# Mutating a nanobody against a heme-binding protein

The target was a heme-binding protein from the Terrabacteria group, possibly a single domain of it.

Target sequence: MQSGDRSTILLEEAQAVIQAAMEKAREIGQPMNVAVVDNGRDLKAFARMEDAWLGSINIAVDKAFTSASFLMPTQELAEMTQPGQPLYGLETTNEGRVINFAGGIPLMRGEEVAGAVGVSGGTVDQDQEVAEAGAAAF

Starting nanobody, numbered sequentially along the chain: QVQLVESGGGLVQAGGSLRLSCAASGITSRINSMAWYRQDPGKQRALVARIFRSGITYYDDSVKGRFTISRDNAKNTVHLQMNSLKPEDTAVYYCNARGPLNIDDYWGQGTQVTVSS

A model of the two together, with the target as the first chain:
Amino acid sequence: MQSGDRSTILLEEAQAVIQAAMEKAREIGQPMNVAVVDNGRDLKAFARMEDAWLGSINIAVDKAFTSASFLMPTQELAEMTQPGQPLYGLETTNEGRVINFAGGIPLMRGEEVAGAVGVSGGTVDQDQEVAEAGAAAF
Amino acid sequence: QVQLVESGGGLVQAGGSLRLSCAASGITSRINSMAWYRQDPGKQRALVARIFRSGITYYDDSVKGRFTISRDNAKNTVHLQMNSLKPEDTAVYYCNARGPLNIDDYWGQGTQVTVSS
Repeated sequence: MQSGDRSTILLEEAQAVIQAAMEKAREIGQPMNVAVVDNGRDLKAFARMEDAWLGSINIAVDKAFTSASFLMPTQELAEMTQPGQPLYGLETTNEGRVINFAGGIPLMRGEEVAGAVGVSGGTVDQDQEVAEAGAAAF
Repeated sequence: QVQLVESGGGLVQAGGSLRLSCAASGITSRINSMAWYRQDPGKQRALVARIFRSGITYYDDSVKGRFTISRDNAKNTVHLQMNSLKPEDTAVYYCNARGPLNIDDYWGQGTQVTVSS
């Protein structure tokens, strides 16, 4: 039985997520930064593909951080954080690390967040597609 | 007031299929995710599947490949297609909906699924 089992993502699992994400990125022709954080929101694994934007490194990490923090894909925050919406201003919290556009996805083990994956380097739709491919390997 | 109404439960033979449906009414705010939970006698409710507004899904390992969750965002409905049913799938199934940041947590009344040998 799983007595003493930890819910947080293992390194091997994080590496599998990253590999699947990079395979999708190659298929669509868009170099990406791919980050996986654990259930404590700390970086577990990271890969920067050749030619991926340097400015997207921290965005990928913070998409993963955001997803693990709010237990939802970062895409879900986009509408709620617009002017006039209930969570307008959310991105200024958490020391400015909240990313409110697509590309971050929680990695769930049942109801528990084991970690999250964040992808950045292309359009937000490309980032999301790559993140979904990575998450599917979890 | 928000109400979730389940339908589609019943008795089915092992190997058969059922499709559960849940409609949410009285919604005044966005529903970020919808889910199906099951409850066995004497146990806490356990997640079976969840779907976010974006279409991203999560499944319990015991149902992967057999169950498919889907939602219609415009109608605030969620469905669970249950294929290749086994006797151990017998339980009361509950619809769940969550609003922004999990502050609003709504539950249906439950629908019985019974899978006979």

All structures and binding outcomes here are computer predictions, not measurements.

## Round 1: R30K and L101I

Relative to the starting design, the first parent, R30K with L101I was predicted to bind worse. The mutations kept a positive charge in CDR1 and a hydrophobic side chain in CDR3. Neither design could be placed reliably on the target, so contacts offered no explanation.

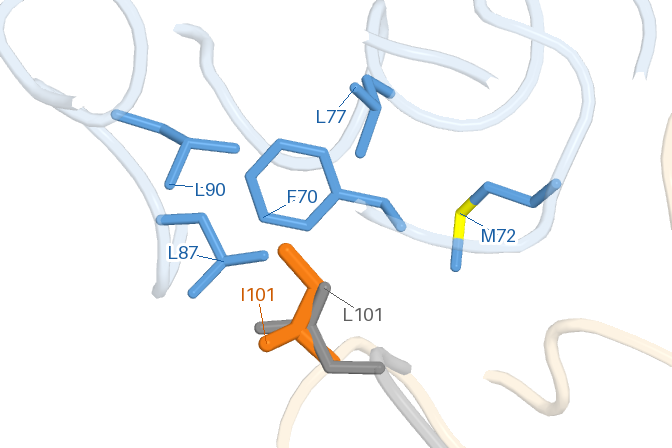
L101I near target Phe70, Met72 and Leu87, with the old side chain gray, the new one orange and target residues blue. These views use one predicted model apiece and draw its polar contacts as dashes; the description keeps to bonds found in a majority of the models.

## Round 2: F52H

The predicted effect of F52H on binding was unfavorable. It put a smaller, more polar ring in CDR2, and the binding position remained uncertain.

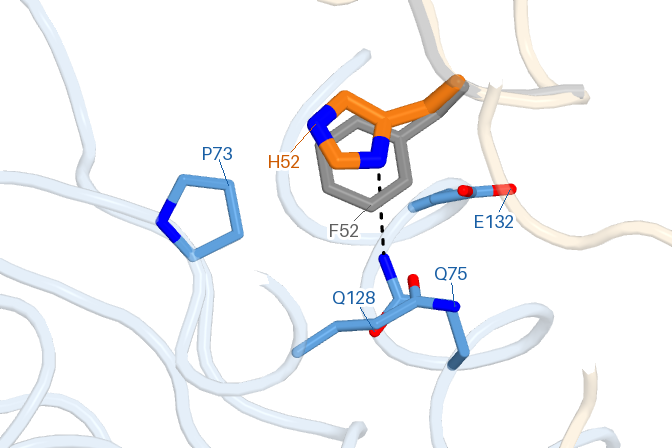
F52H near target Pro73, Gln75 and Glu132, with the old binder overlaid on the new pose.

## Round 3: R98K and N102S

R98K with N102S seemed to lower predicted affinity. These CDR3 mutations preserved charge and polarity, respectively, but yielded no trustworthy contacts to interpret.

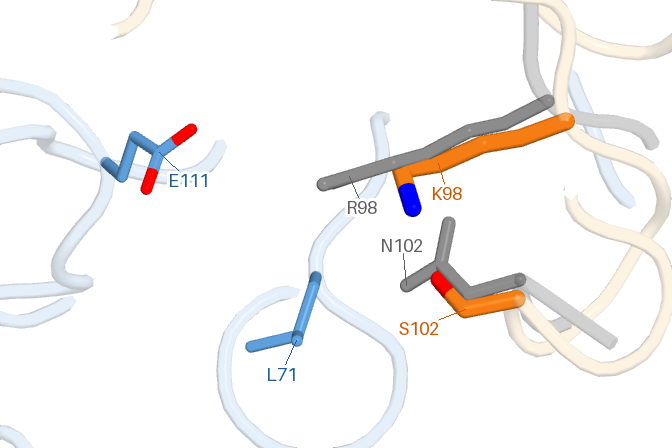
N102S and R98K with target Leu71 and Glu111.

## Round 4: P100A and L101Y

With P100A and L101Y present, the binder's hold was expected to loosen. CDR3 lost a backbone-restraining proline and gained an aromatic ring, without settling into a dependable pose.

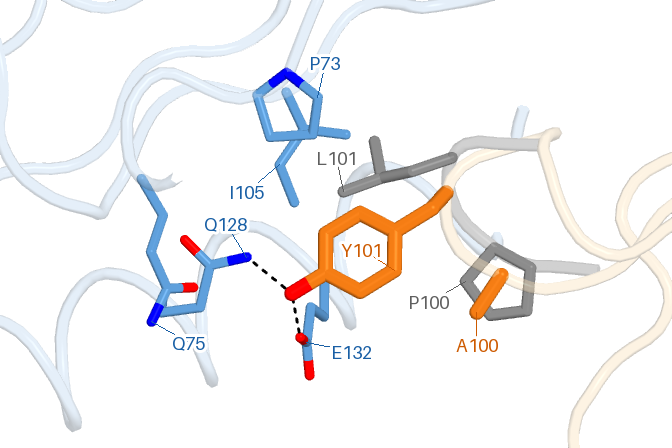
L101Y and P100A near target Pro73, Ile105 and Gln128, with the old binder overlaid on the new pose.

## Round 5: R50D and N102Y

Compared with the parent, R50D with N102Y was predicted to bind worse. One reversed a CDR2 charge and the other enlarged a CDR3 side chain. The pose was still unresolved, and the starting design remained the parent.

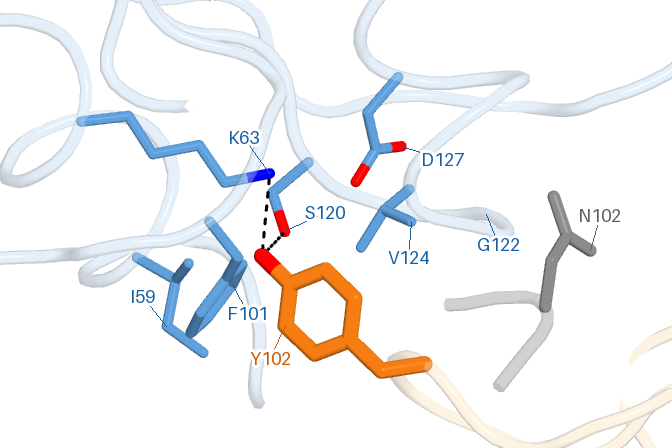
N102Y near target Ile59, Lys63 and Phe101, with the old binder overlaid on the new pose.

## Round 6: F52W

F52W was predicted to favor binding. Where Phe52 had given no reliable placement, the binder now docked with Trp52 against target Pro73 and Glu76. Aromatic faces pair well with proline rings, and the broad indole may have supplied enough surface to anchor CDR2. This variant became the parent.

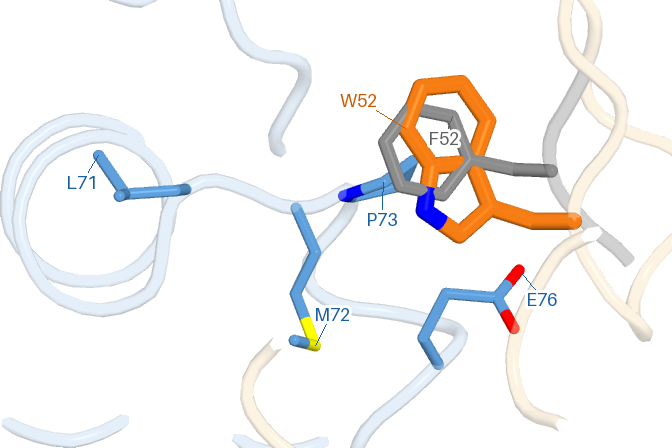
F52W with target Leu71, Met72, Pro73 and Glu76.

## Round 7: P100L

P100L appeared to leave predicted affinity about where it was. In CDR3, Pro100 had rested against target Met80, while leucine reached both Met80 and Pro86. The extra hydrophobic contact brought no clear benefit, and the parent was kept.

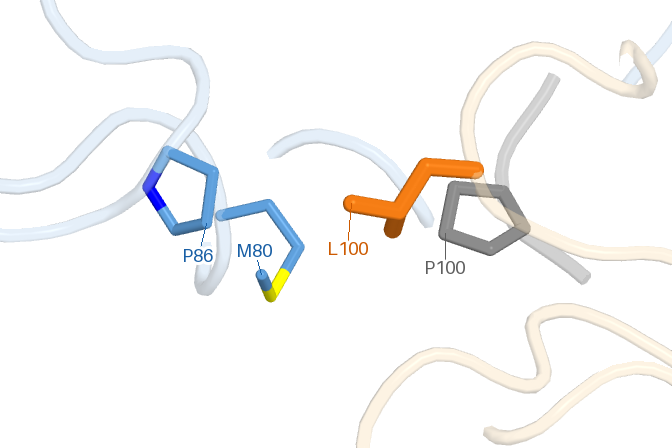
P100L with target Met80 and Pro86.

## Round 8: N32Y

Once N32Y was introduced, the binder's hold was expected to weaken greatly. Asn32 in CDR1 had only grazed target Met72, Glu76 and Met80, yet with tyrosine the pose became unreliable. A rigid ring may have fitted poorly in that space.

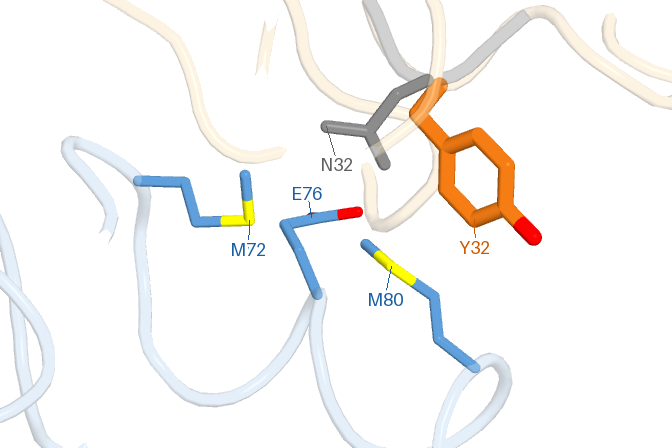
N32Y with target Met72, Glu76 and Met80.

## Round 9: W52Y

Relative to the parent, W52Y was predicted to bind far worse. Trp52 had covered target Pro73 and Glu76, whereas tyrosine left the docking uncertain. Together with the phenylalanine and histidine results, this suggested that a single aromatic ring was too small here.

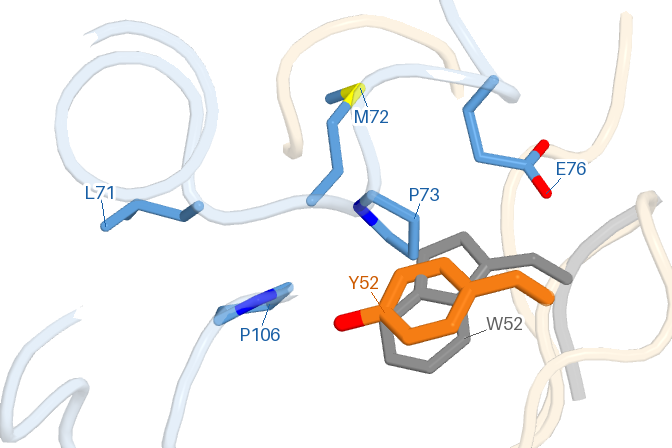
W52Y with target Met72, Pro73 and Glu76.

## Round 10: S54N

The computed effect of S54N on binding was strongly unfavorable. Ser54 in CDR2 had lain against target Gln75 and hydrogen-bonded to Glu76 through both backbone and side chain. Asparagine gave no dependable pose. Although it can donate hydrogen bonds, its longer side chain probably could not reproduce that close geometry.

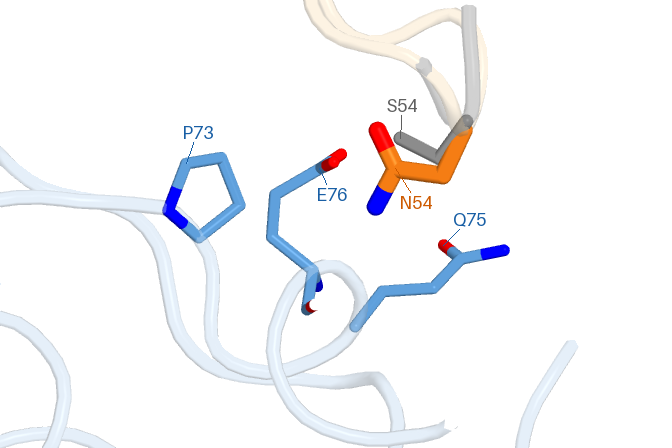
S54N near target Pro73, Gln75 and Glu76, with the variant overlaid on the earlier pose.

## Round 11: R53P and Y58P

R53P with Y58P seemed to lower predicted affinity sharply. In the parent's CDR2, Arg53 made a backbone hydrogen bond to target Glu76 and a salt bridge with Glu79. Tyr58 leaned on target Met108 and hydrogen-bonded to the Gly110 backbone.

Proline lacks a charge, a hydroxyl and a backbone NH, and it can distort the chain. Either mutation could therefore have cost the binder its defined pose.

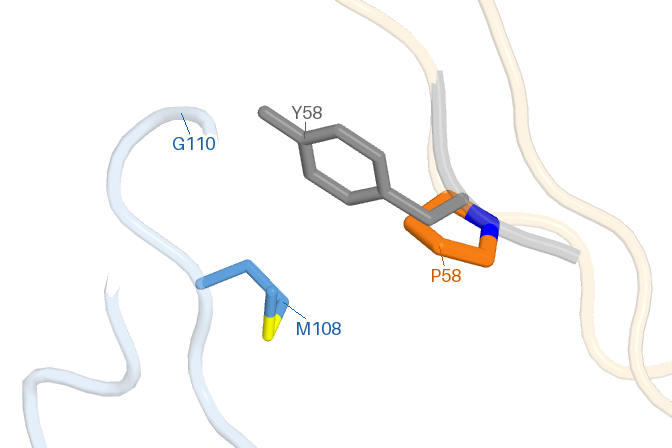
Y58P near target Met108 and Gly110, with the variant overlaid on the earlier pose.

## Round 12: W52N

With W52N in place, the binder was expected to hold far more loosely. Credible docking disappeared along with the indole that had met target Pro73 and Glu76. A small amide presumably could not replace that surface.

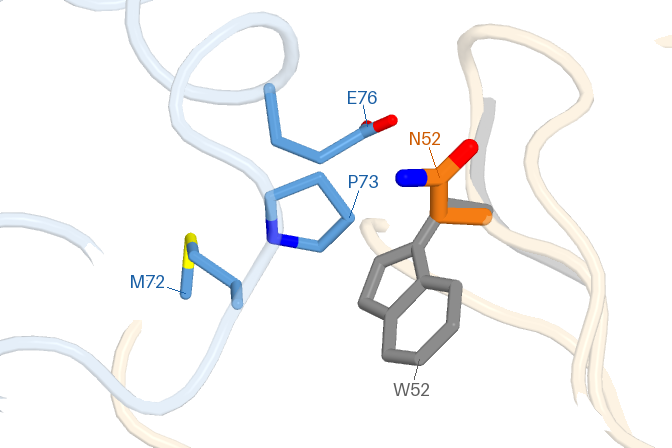
W52N near target Met72, Pro73 and Glu76, with the variant overlaid on the earlier pose.

## Round 13: N32L and Y58S

Against the parent, N32L with Y58S was predicted to bind much worse, and its placement was uncertain. Leucine put a nonpolar group where Asn32 had brushed target Met72, Glu76 and Met80. Serine was likely too short to replace Tyr58 at target Met108 and Gly110. The two effects could not be separated.

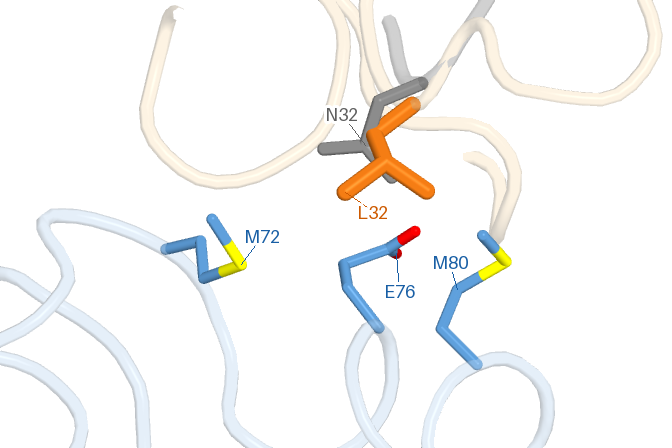
N32L with target Met72, Glu76 and Met80.

## Round 14: I56T and P100E

I56T with P100E had a favorable predicted effect on binding. In CDR2, Thr56 kept isoleucine's contact with target Pro73 and added a hydrogen bond to Gln128. Glu100 lay against target Met80, as proline had. The new hydrogen bond was a plausible cause, but neither mutation was tested alone. Both passed into the new parent.

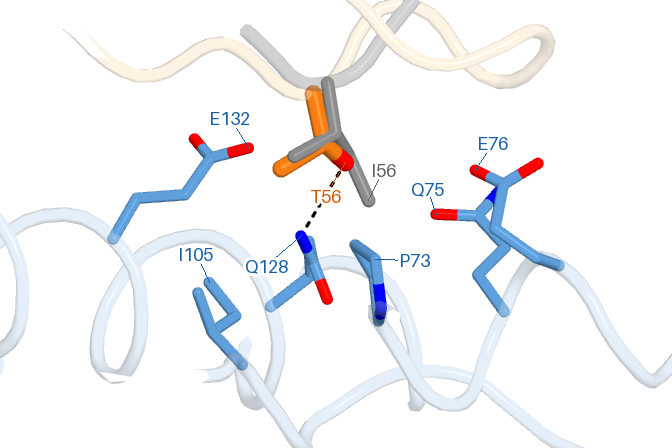
I56T with target Pro73, Ile105 and Gln128.

## Round 15: N32R and T56Y

N32R with T56Y appeared to raise predicted affinity. Asn32 had just skimmed target Met72 and Glu76. Arginine lay along Glu76, hydrogen-bonded to its backbone and formed salt bridges with Glu76 and Glu79, matching their negative charge.

Tyr56 gave up threonine's bond to target Gln128 but spread across Pro73, Ile105 and Glu132, a partly hydrophobic surface suited to a ring. Binder Trp52 also gained contact with target Met108. Both mutations were carried forward.

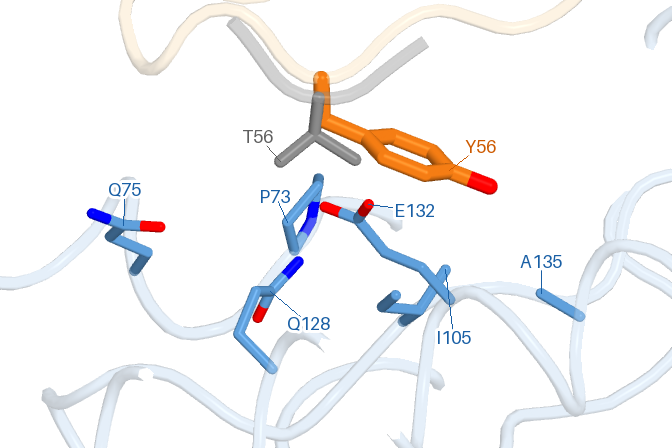
T56Y with target Pro73, Ile105, Gln128 and Glu132.

## Round 16: R32N

With R32N, the binder's hold was expected to stay about the same. Arginine's interactions with target Glu76 and Glu79 vanished, while Asn32 settled against Met72 and binder Arg53 regained a backbone hydrogen bond to Glu76.

This reversion isolated T56Y, suggesting that Tyr56 accounted for most of the previous gain. Arginine's salt bridges may have done little more than offset the interactions it displaced. The parent was retained.

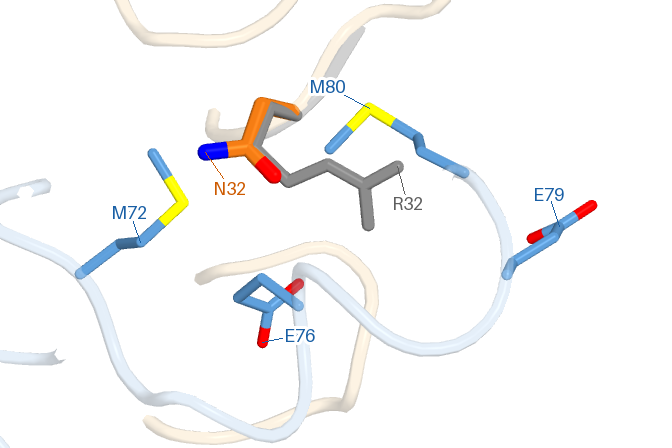
R32N with target Met72, Glu76, Glu79 and Met80.

## The final design and what the target favors

The best design came from round 15 and carried N32R, F52W, I56Y and P100E relative to the start. It was predicted to bind far better than the starting nanobody, with moderate confidence in its interface.

Final sequence: QVQLVESGGGLVQAGGSLRLSCAASGITSRIRSMAWYRQDPGKQRALVARIWRSGYTYYDDSVKGRFTISRDNAKNTVHLQMNSLKPEDTAVYYCNARGELNIDDYWGQGTQVTVSS

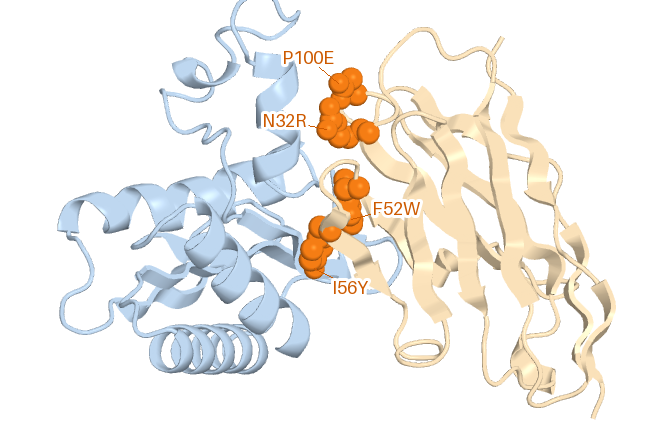
The final complex, with the target pale blue, the binder pale orange and side chains that differ from the start shown as orange spheres.

The predictions favored an interface built on CDR2. Binder position 52 needed tryptophan, which covered target Pro73, Glu76 and Met108. Position 56 did best with tyrosine across target Pro73, Ile105 and Glu132, and position 54 favored a small serine bonded to Glu76. Arg53, paired with target Glu79, and Tyr58, at Met108 and Gly110, looked worth keeping, although they were only mutated alongside other residues.

Around this core, binder Arg30 engaged target Glu79 and Gln85, Leu101 contacted Met80 and Leu87, and framework Tyr37 met Glu111. Position 32 accepted arginine or asparagine, while position 100 tolerated proline, leucine or glutamate in the backgrounds tried.

The predictions argued against smaller residues at 52, asparagine at 54, tyrosine at 32, prolines at 53 and 58 together, and Leu32 combined with Ser58. They rewarded broad aromatic coverage around target Pro73 more clearly than extra salt bridges to the nearby glutamates.